# Mutating a nanobody against YcgL domain-containing protein ENI98_03770

The target was YcgL domain-containing protein ENI98_03770, from a Gammaproteobacteria bacterium.

Target sequence: MMKIFNCSVYKSTRKMDTYLFVPLNTELENLPSALLETLGKLEHVMDLTLSEEKKLARNNSRKVIQSLKTEGYYLQLPALSQPIVP

Starting nanobody, numbered sequentially along the chain: QVQLVESGGGSVQAGGSLRLSCAASGSLDGMNILGWFRQAPGKEREGVAALLRGLNATYYANSVKGRFTVSLDNAKNTVYLQMNSLKPEDTALYYCAADEDDNILNIPRGDLAYWGQGTQVTVSA

This is the structural model for those sequences.
Amino acid sequence: MMKIFNCSVYKSTRKMDTYLFVPLNTELENLPSALLETLGKLEHVMDLTLSEEKKLARNNSRKVIQSLKTEGYYLQLPALSQPIVP
Amino acid sequence: QVQLVESGGGSVQAGGSLRLSCAASGSLDGMNILGWFRQAPGKEREGVAALLRGLNATYYANSVKGRFTVSLDNAKNTVYLQMNSLKPEDTALYYCAADEDDNILNIPRGDLAYWGQGTQVTVSA
């Protein structure tokens, strides 16, 4: 049985390569204020349907769906990298 | 290294259905984004539907949600786009595309590594 979760994805204008996933139709102002201050203005990127189907390879959707259910958001940060200082 | 070939395009009246196929010459196992884009005359190319395999997620443009379904048949190395309830505004050249990169911004940017040649879909009123 496939379980699905609809979400919206926003891009942080302040933090490079940082994405905020929220349940579809989330009112962003209801998110923790510290999170919103850190991310700055948010730009909508796309809406996605996530699946918990265990048969699919290369899926990380269970982690994302769990965070959406328990925290009301999932914050995807860029891959670990150190900025190169000129 | 993959070649993508679309098929299934054609002319149909509004309300009709078409199923597009995208056959890959090589394995799709390394592709994290598999999807369909379209370009209507005088417009920029836009993402229509995509499988984001790293997130186990599916993207659909708002204009096609509930009408179009993207899917993958791994055994046939083929990506499908089922288009139902077609409207004249769906008229466009449809492209299959794939990328090893899992950056979701590649979808709105149209920045994918592999592209097919396109198949025309024409929907008459």

All structures and outcomes below were computed rather than measured, and remain unverified predictions.

## Design 1: E100R, D102T and I104P

In the binder's CDR3, Ile104 lay against target Tyr19 and Met46, while Glu100 and Asp102 had no stable contacts. Here the three mutations lowered predicted binding, and the starting nanobody remained the working design. The variant could not be placed reliably, and no single mutation could be blamed.

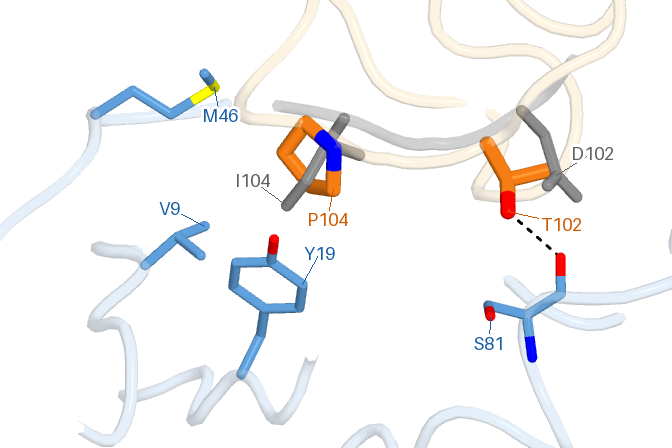
I104P and D102T with target Val9, Tyr19, Met46 and Ser81, showing old side chains in gray, new ones in orange and target residues in blue. Here and below, any dashes link polar atoms that lie close in one sampled model; only those that persist from model to model count as bonds in the text.

## Design 2: D29W and L55V

Asp29 in CDR1 hydrogen-bonded through its backbone to target Arg58, and Leu55 in CDR2 rested on target Phe21. The mutated pair underperformed the working design in the predictions and was dropped. Its binding position was uncertain, though the shorter valine may have struggled to reach Phe21.

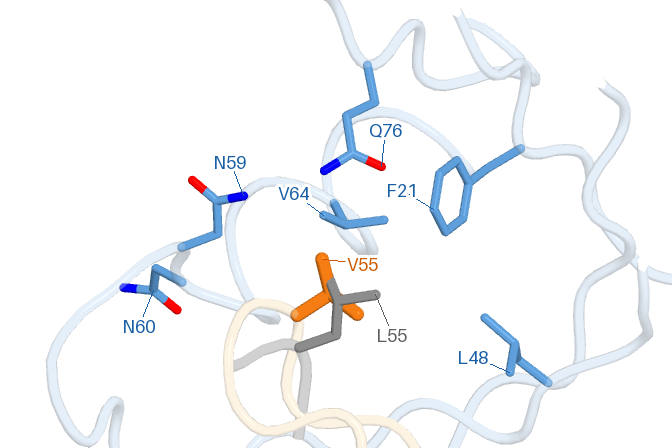
L55V with target Phe21, Leu48 and Val64.

## Design 3: G30N, L55V and Y59F

Gly30 in CDR1 grazed target Arg58, while Leu55 and Tyr59 in CDR2 met target Phe21 and Met46, respectively. Taken together, these mutations appeared to disfavor modelled binding and were discarded. Again no dependable arrangement emerged. Sharing L55V with design 2 made that mutation a suspect, without isolating it.

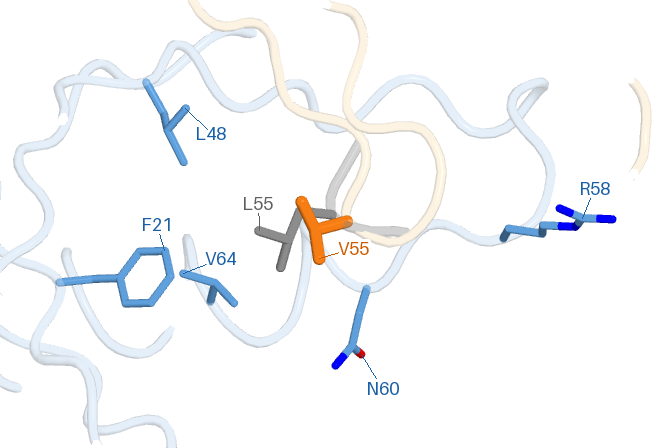
L55V, overlaid on the earlier design's pose, with target Phe21, Leu48 and Val64.

## Design 4: G30P and N32G

In CDR1, Gly30 brushed target Arg58 and Asn32 hydrogen-bonded to it. Following these mutations, the nanobody was predicted to bind about as strongly as before, and neither was kept. Both new residues only skimmed Arg58, and binder Ala57 lost contact with target Leu50. The Asn32 hydrogen bond therefore seemed dispensable.

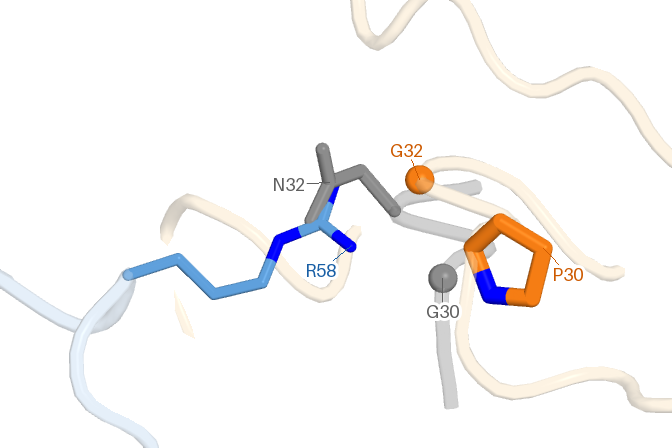
N32G and G30P with target Arg58.

## Design 5: D29N, A57P and L105T

The backbone of binder Asp29 bonded to target Arg58, Ala57 in CDR2 sat against target Leu48 and Leu50, and Leu105 in CDR3 touched target Lys11, Tyr19 and Val45. Here the mutations reduced predicted binding and were rejected. No trustworthy complex emerged, but proline might have distorted CDR2 beside its backbone bonds to the target.

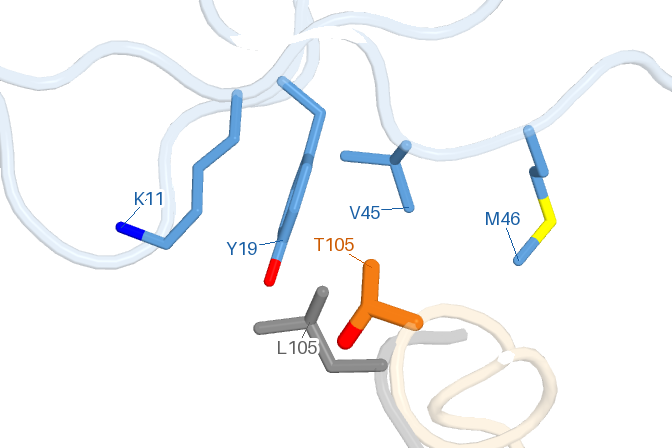
L105T, overlaid on the earlier design's pose, with target Lys11, Tyr19, Val45 and Met46.

## Design 6: G30D and N56Y

Binder Gly30 scarcely reached target Arg58. Asn56 in CDR2 hydrogen-bonded to the backbone of target Ser51 and nestled against that residue and target Leu56. This combination fell below the working design in computed binding and was set aside. Its placement was unresolved, although tyrosine may have been too bulky for the site.

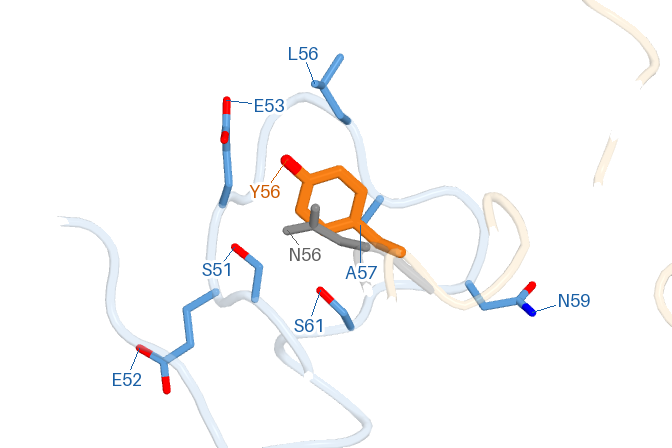
N56Y with target Ser51, Glu53, Leu56 and Asn59.

## Design 7: N56S

Binder Asn56 used both its backbone and its side chain to engage target Ser51. Taken on its own, N56S appeared neutral for predicted binding and was not adopted. Serine preserved the bond between the backbones and added a hydrogen bond to target Asn59, perhaps offsetting the lost packing and side-chain bond.

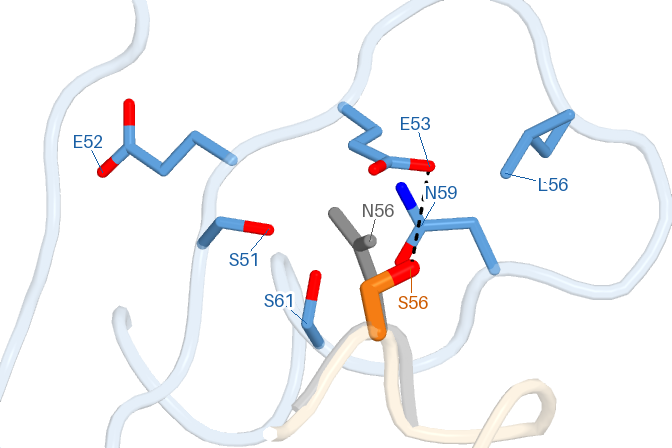
N56S with target Ser51, Leu56 and Asn59.

## Design 8: L52F and L105D

Leu52 in CDR2 contacted target Leu48, and Leu105 in CDR3 lay against target Lys11, Tyr19 and Val45. Following these mutations, the nanobody was predicted to bind more strongly, and it became the working design.

Binder Phe52 spanned target Met46 as well as Leu48. Binder Asp105 formed a salt bridge with target Lys11 while still touching Tyr19, and binder Asn103 gained a hydrogen bond to that tyrosine. A broader hydrophobic surface and a complementary charge were both plausible reasons, but their effects were not separated.

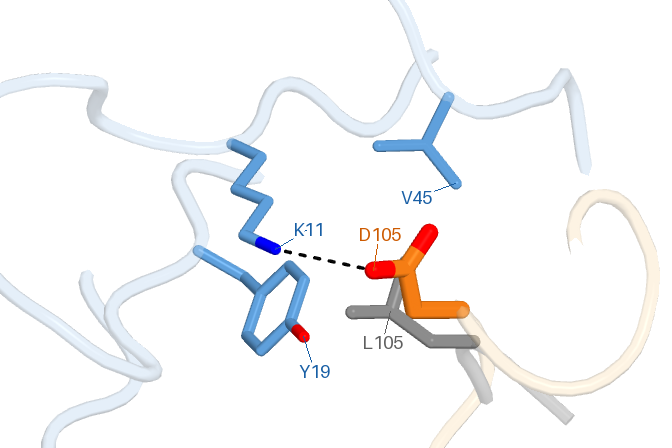
L105D with target Lys11, Tyr19 and Val45.

## Design 9: G54S and P108V

Gly54 in CDR2 lightly touched target Arg58, Asn60 and Ser61, while Pro108 in CDR3 rested on target Met46. Here the mutations kept predicted binding roughly steady and were not retained. Binder Ser54 made a backbone hydrogen bond with target Asn60, and binder Asp105 gained a bond to target Tyr19. Binder Val108 met target Val45 instead of Met46, which binder Ile107 also left. Gains and losses may have cancelled.

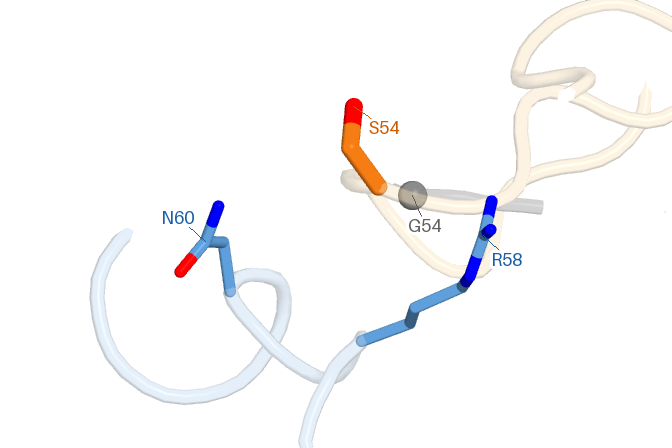
G54S with target Arg58 and Asn60.

## Design 10: N103Y

Asn103 in CDR3 donated or accepted a hydrogen bond with target Tyr19. N103Y underperformed the working design in the predictions, so asparagine stayed. The new tyrosine found no lasting contact, suggesting that a compact polar side chain suited this spot better than a large ring.

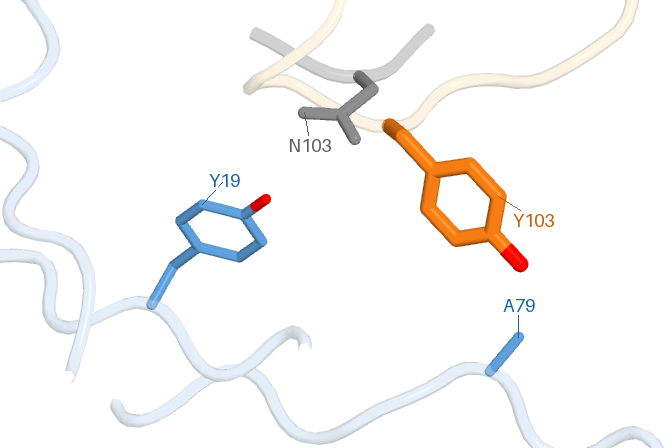
N103Y with target Tyr19 and Ala79.

## Design 11: G54Y and I104P

Binder Gly54 had only glancing contacts with target Arg58, Asn60 and Ser61, while binder Ile104 now lay against target Val9, Tyr19 and Met46. Taken together, the mutations appeared to favor predicted binding greatly, and both entered the working design.

Binder Pro104 kept all three partners, whereas Tyr54 merely brushed target Asn60 and Ser61. The backbone of binder Asp102 gained a hydrogen bond to target Gln76, binder Asn103 traded its bond to target Tyr19 for packing, and binder Pro108 left target Met46. Proline restricts backbone rotation and may have held CDR3 in a suitable shape. It had not rescued design 1, however, so context probably mattered.

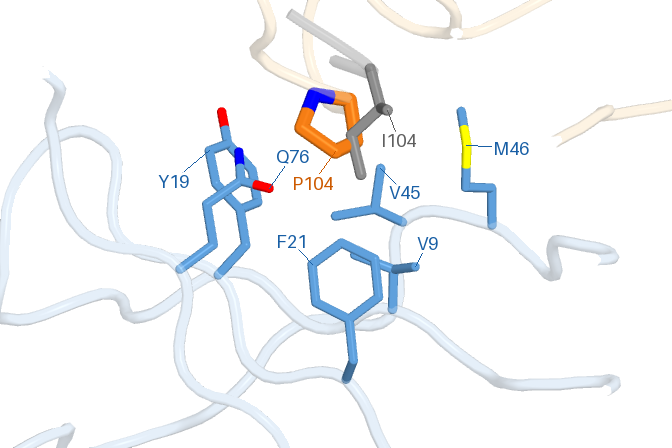
I104P with target Val9, Tyr19, Met46 and Gln76.

## Design 12: Y59F

Tyr59 in CDR2 leaned on target Met46. Following Y59F, the nanobody was expected to bind about as strongly as before, and tyrosine was retained. Phenylalanine made the same contact, suggesting that the ring did the work and the hydroxyl added little.

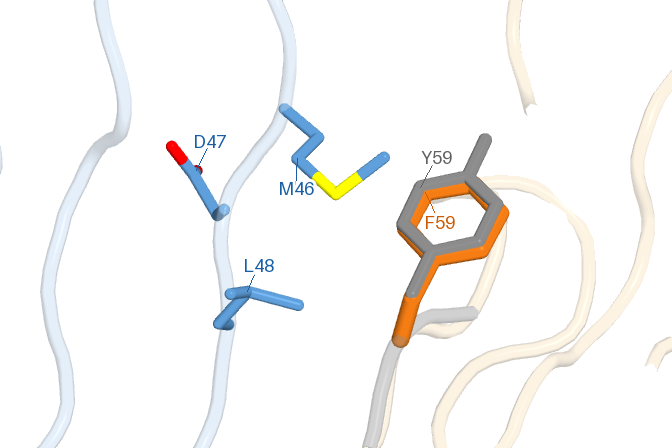
Y59F with target Met46, Asp47 and Leu48.

## Design 13: D101S

Asp101 in CDR3 had no persistent partner on the target. Here D101S raised predicted binding and joined the working design. Serine had no partner either, so contacts did not explain the gain. Removing a negative charge might have influenced the loop's shape.

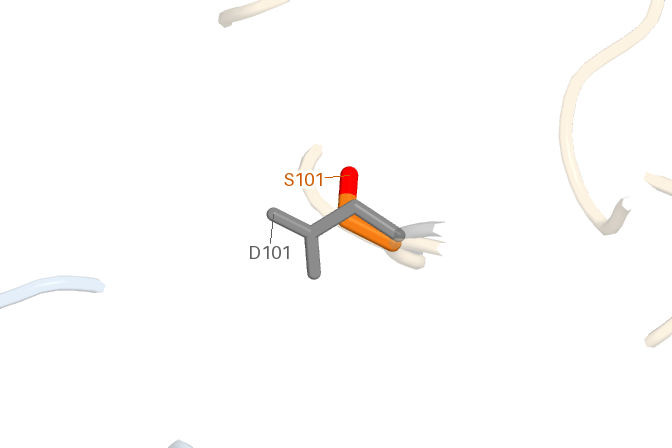
D101S, with no target residue close enough to be drawn.

## Design 14: G30D, N56S and E100R

Binder Gly30 and Glu100 lacked stable contacts, while binder Asn56 packed against target Ser51 and bonded to its backbone. This set outperformed the working design in the predictions and replaced it.

Binder Asp30 and Arg100 found no steady partners. Binder Ser56 hydrogen-bonded to target Ser51, Asn59 and the backbone of Glu53. Binder Arg53 and Tyr54 both gained packing against target Leu56, and the Arg53 backbone bonded to target Asn59. The smaller serine may have let CDR2 settle closer, but N56S alone had been neutral in design 7, so it could not take sole credit.

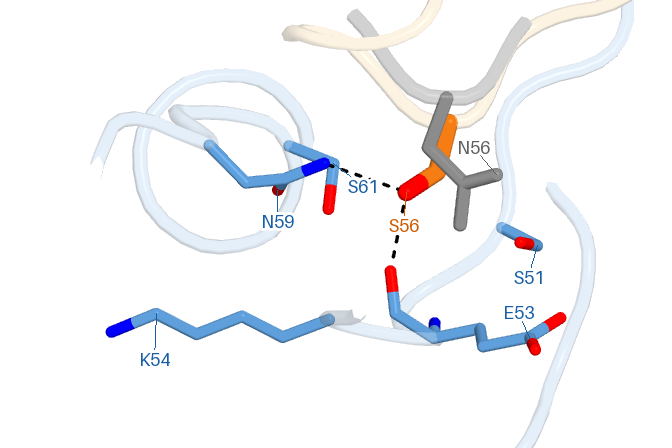
N56S with target Ser51, Glu53 and Asn59.

## Design 15: Y54S

Binder Tyr54 now lay against target Leu56 and Arg58, with backbone bonds to target Asn59 and Asn60. Taken on its own, Y54S appeared to disfavor predicted binding severely and was rejected.

Of those contacts, serine kept only the Asn60 bond. Binder Phe52 lost target Met46 and Leu48, and binder Pro104 lost Met46, which new contacts by binder Leu55 and Asp105 did not offset. The ring probably helped seat the wider interface, consistent with serine offering no gain over glycine in design 9.

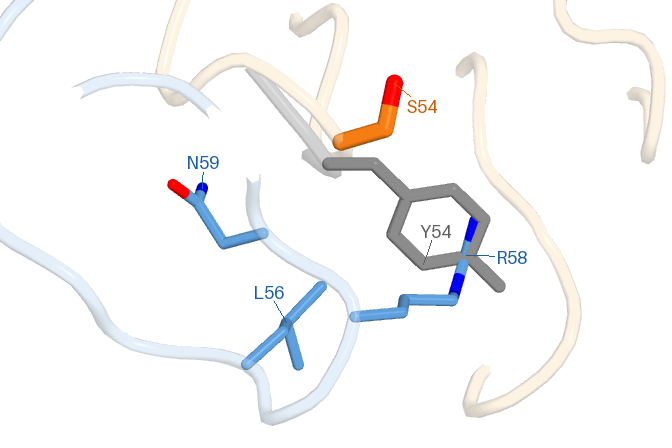
Y54S with target Leu56, Arg58 and Asn59.

## Design 16: S56V

Binder Ser56 hydrogen-bonded to target Ser51, Glu53 and Asn59. Following S56V, the nanobody was predicted to bind more weakly, so serine stayed. Valine kept a backbone bond to target Ser51 and touched target Ser61, but lost the Glu53 and Asn59 bonds. Binder Arg53 and Tyr54 also left target Leu56. A branched side chain with no hydroxyl probably fitted this polar site poorly.

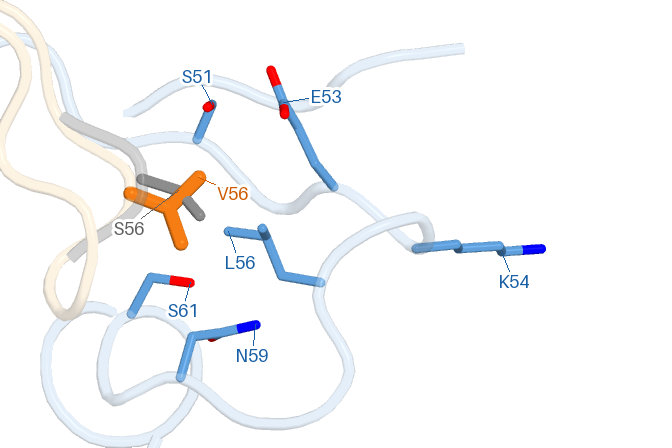
S56V with target Ser51, Glu53, Asn59 and Ser61.

## Design 17: T58I and P104I

Thr58 in CDR2 paired its backbone with that of target Thr49, and binder Pro104 sat against target Val9, Tyr19 and Met46. Here the mutations sharply lowered predicted binding and were discarded.

Binder Ile58 kept the backbone bond and reached target Leu56, which binder Arg53 and Tyr54 no longer touched. Binder Ile104 held target Met46 but exchanged Val9 and Tyr19 for Phe21. Either displacement of CDR2 or loosening of CDR3 could have been responsible.

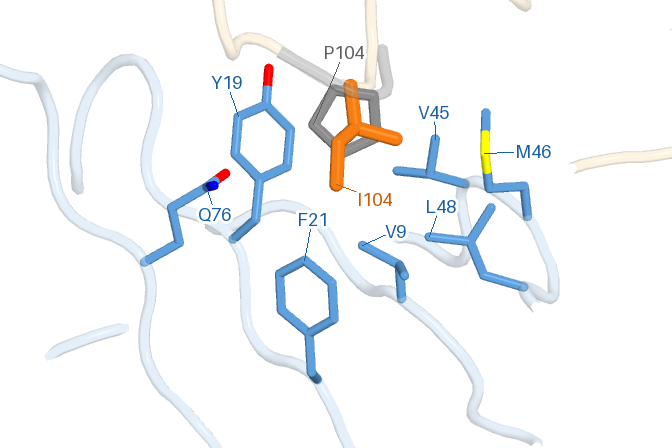
P104I with target Val9, Tyr19, Phe21 and Met46.

## Design 18: Y54S and S56N

Binder Tyr54 engaged target Leu56, Arg58, Asn59 and Asn60, while binder Ser56 bonded to target Ser51, Glu53 and Asn59. The mutated pair fell far below the working design in computed binding and was dropped.

Binder Asn56 hydrogen-bonded to target Ser51 and Glu53, and CDR3 gained bonds to target Asp17 and Tyr19. However, binder Ser54 only grazed the target, Arg53 lost target Leu56 and Asn59, and Pro104 lost target Met46. As in design 15, extra hydrogen bonds apparently could not replace the tyrosine's packing.

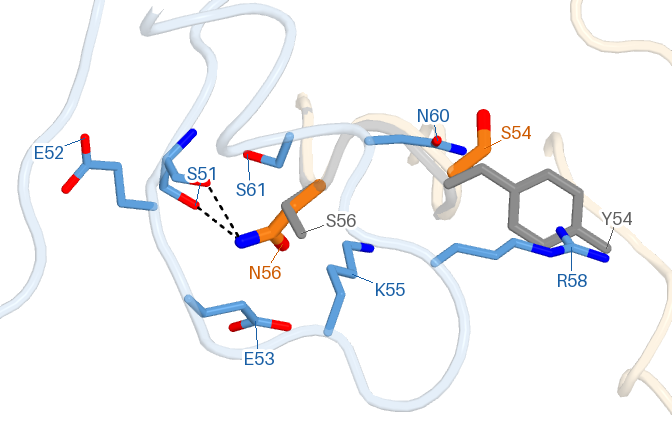
S56N and Y54S with target Ser51, Glu53, Arg58 and Asn60.

## The final design

Design 14 was the best overall, carrying G30D, L52F, G54Y, N56S, E100R, D101S, I104P and L105D. It was predicted to bind far better than the starting nanobody, with a confidently modelled interface.

Final sequence: QVQLVESGGGSVQAGGSLRLSCAASGSLDDMNILGWFRQAPGKEREGVAALFRYLSATYYANSVKGRFTVSLDNAKNTVYLQMNSLKPEDTALYYCAADRSDNPDNIPRGDLAYWGQGTQVTVSA

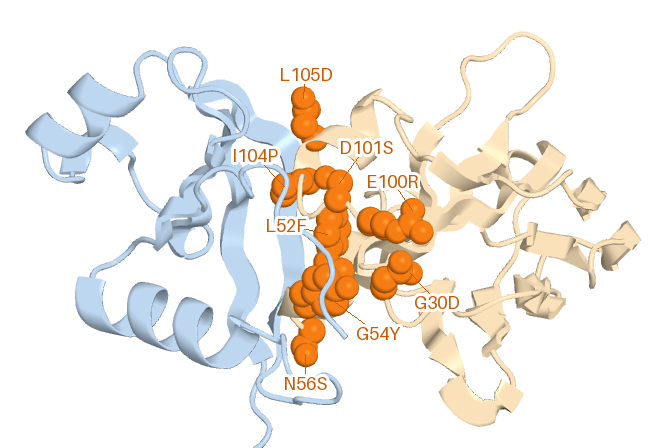
The whole final complex, with the target in pale blue, the binder in pale orange and side chains that differ from the start as orange spheres.

## What this target wants from a binder

The predictions favored an interface carried by CDR2 and CDR3. In CDR2, they favored tyrosine at binder position 54 against target Leu56 and Arg58, and a small polar residue at 56 near target Ser51, Glu53 and Asn59. The backbones of binder residues 56 and 58 paired with target Ser51 and Thr49. Binder Phe52, Leu55, Ala57 and an aromatic ring at 59 covered the hydrophobic patch of target Phe21, Met46, Leu48 and Leu50.

In CDR3, they favored asparagine at 103 beside target Tyr19, proline at 104 against target Val9, Tyr19 and Met46, and aspartate at 105 opposite target Lys11. Serine at 101 helped without any steady contact. The evidence for Phe52, Pro104 and Asp105 came only from combined mutations.

The predictions argued against shrinking binder Tyr54 to serine, or placing valine at 56 or tyrosine at 103. More tentatively, they disfavored valine at 55, tyrosine at 56, proline at 57 and isoleucine at 58, each tried only alongside other mutations.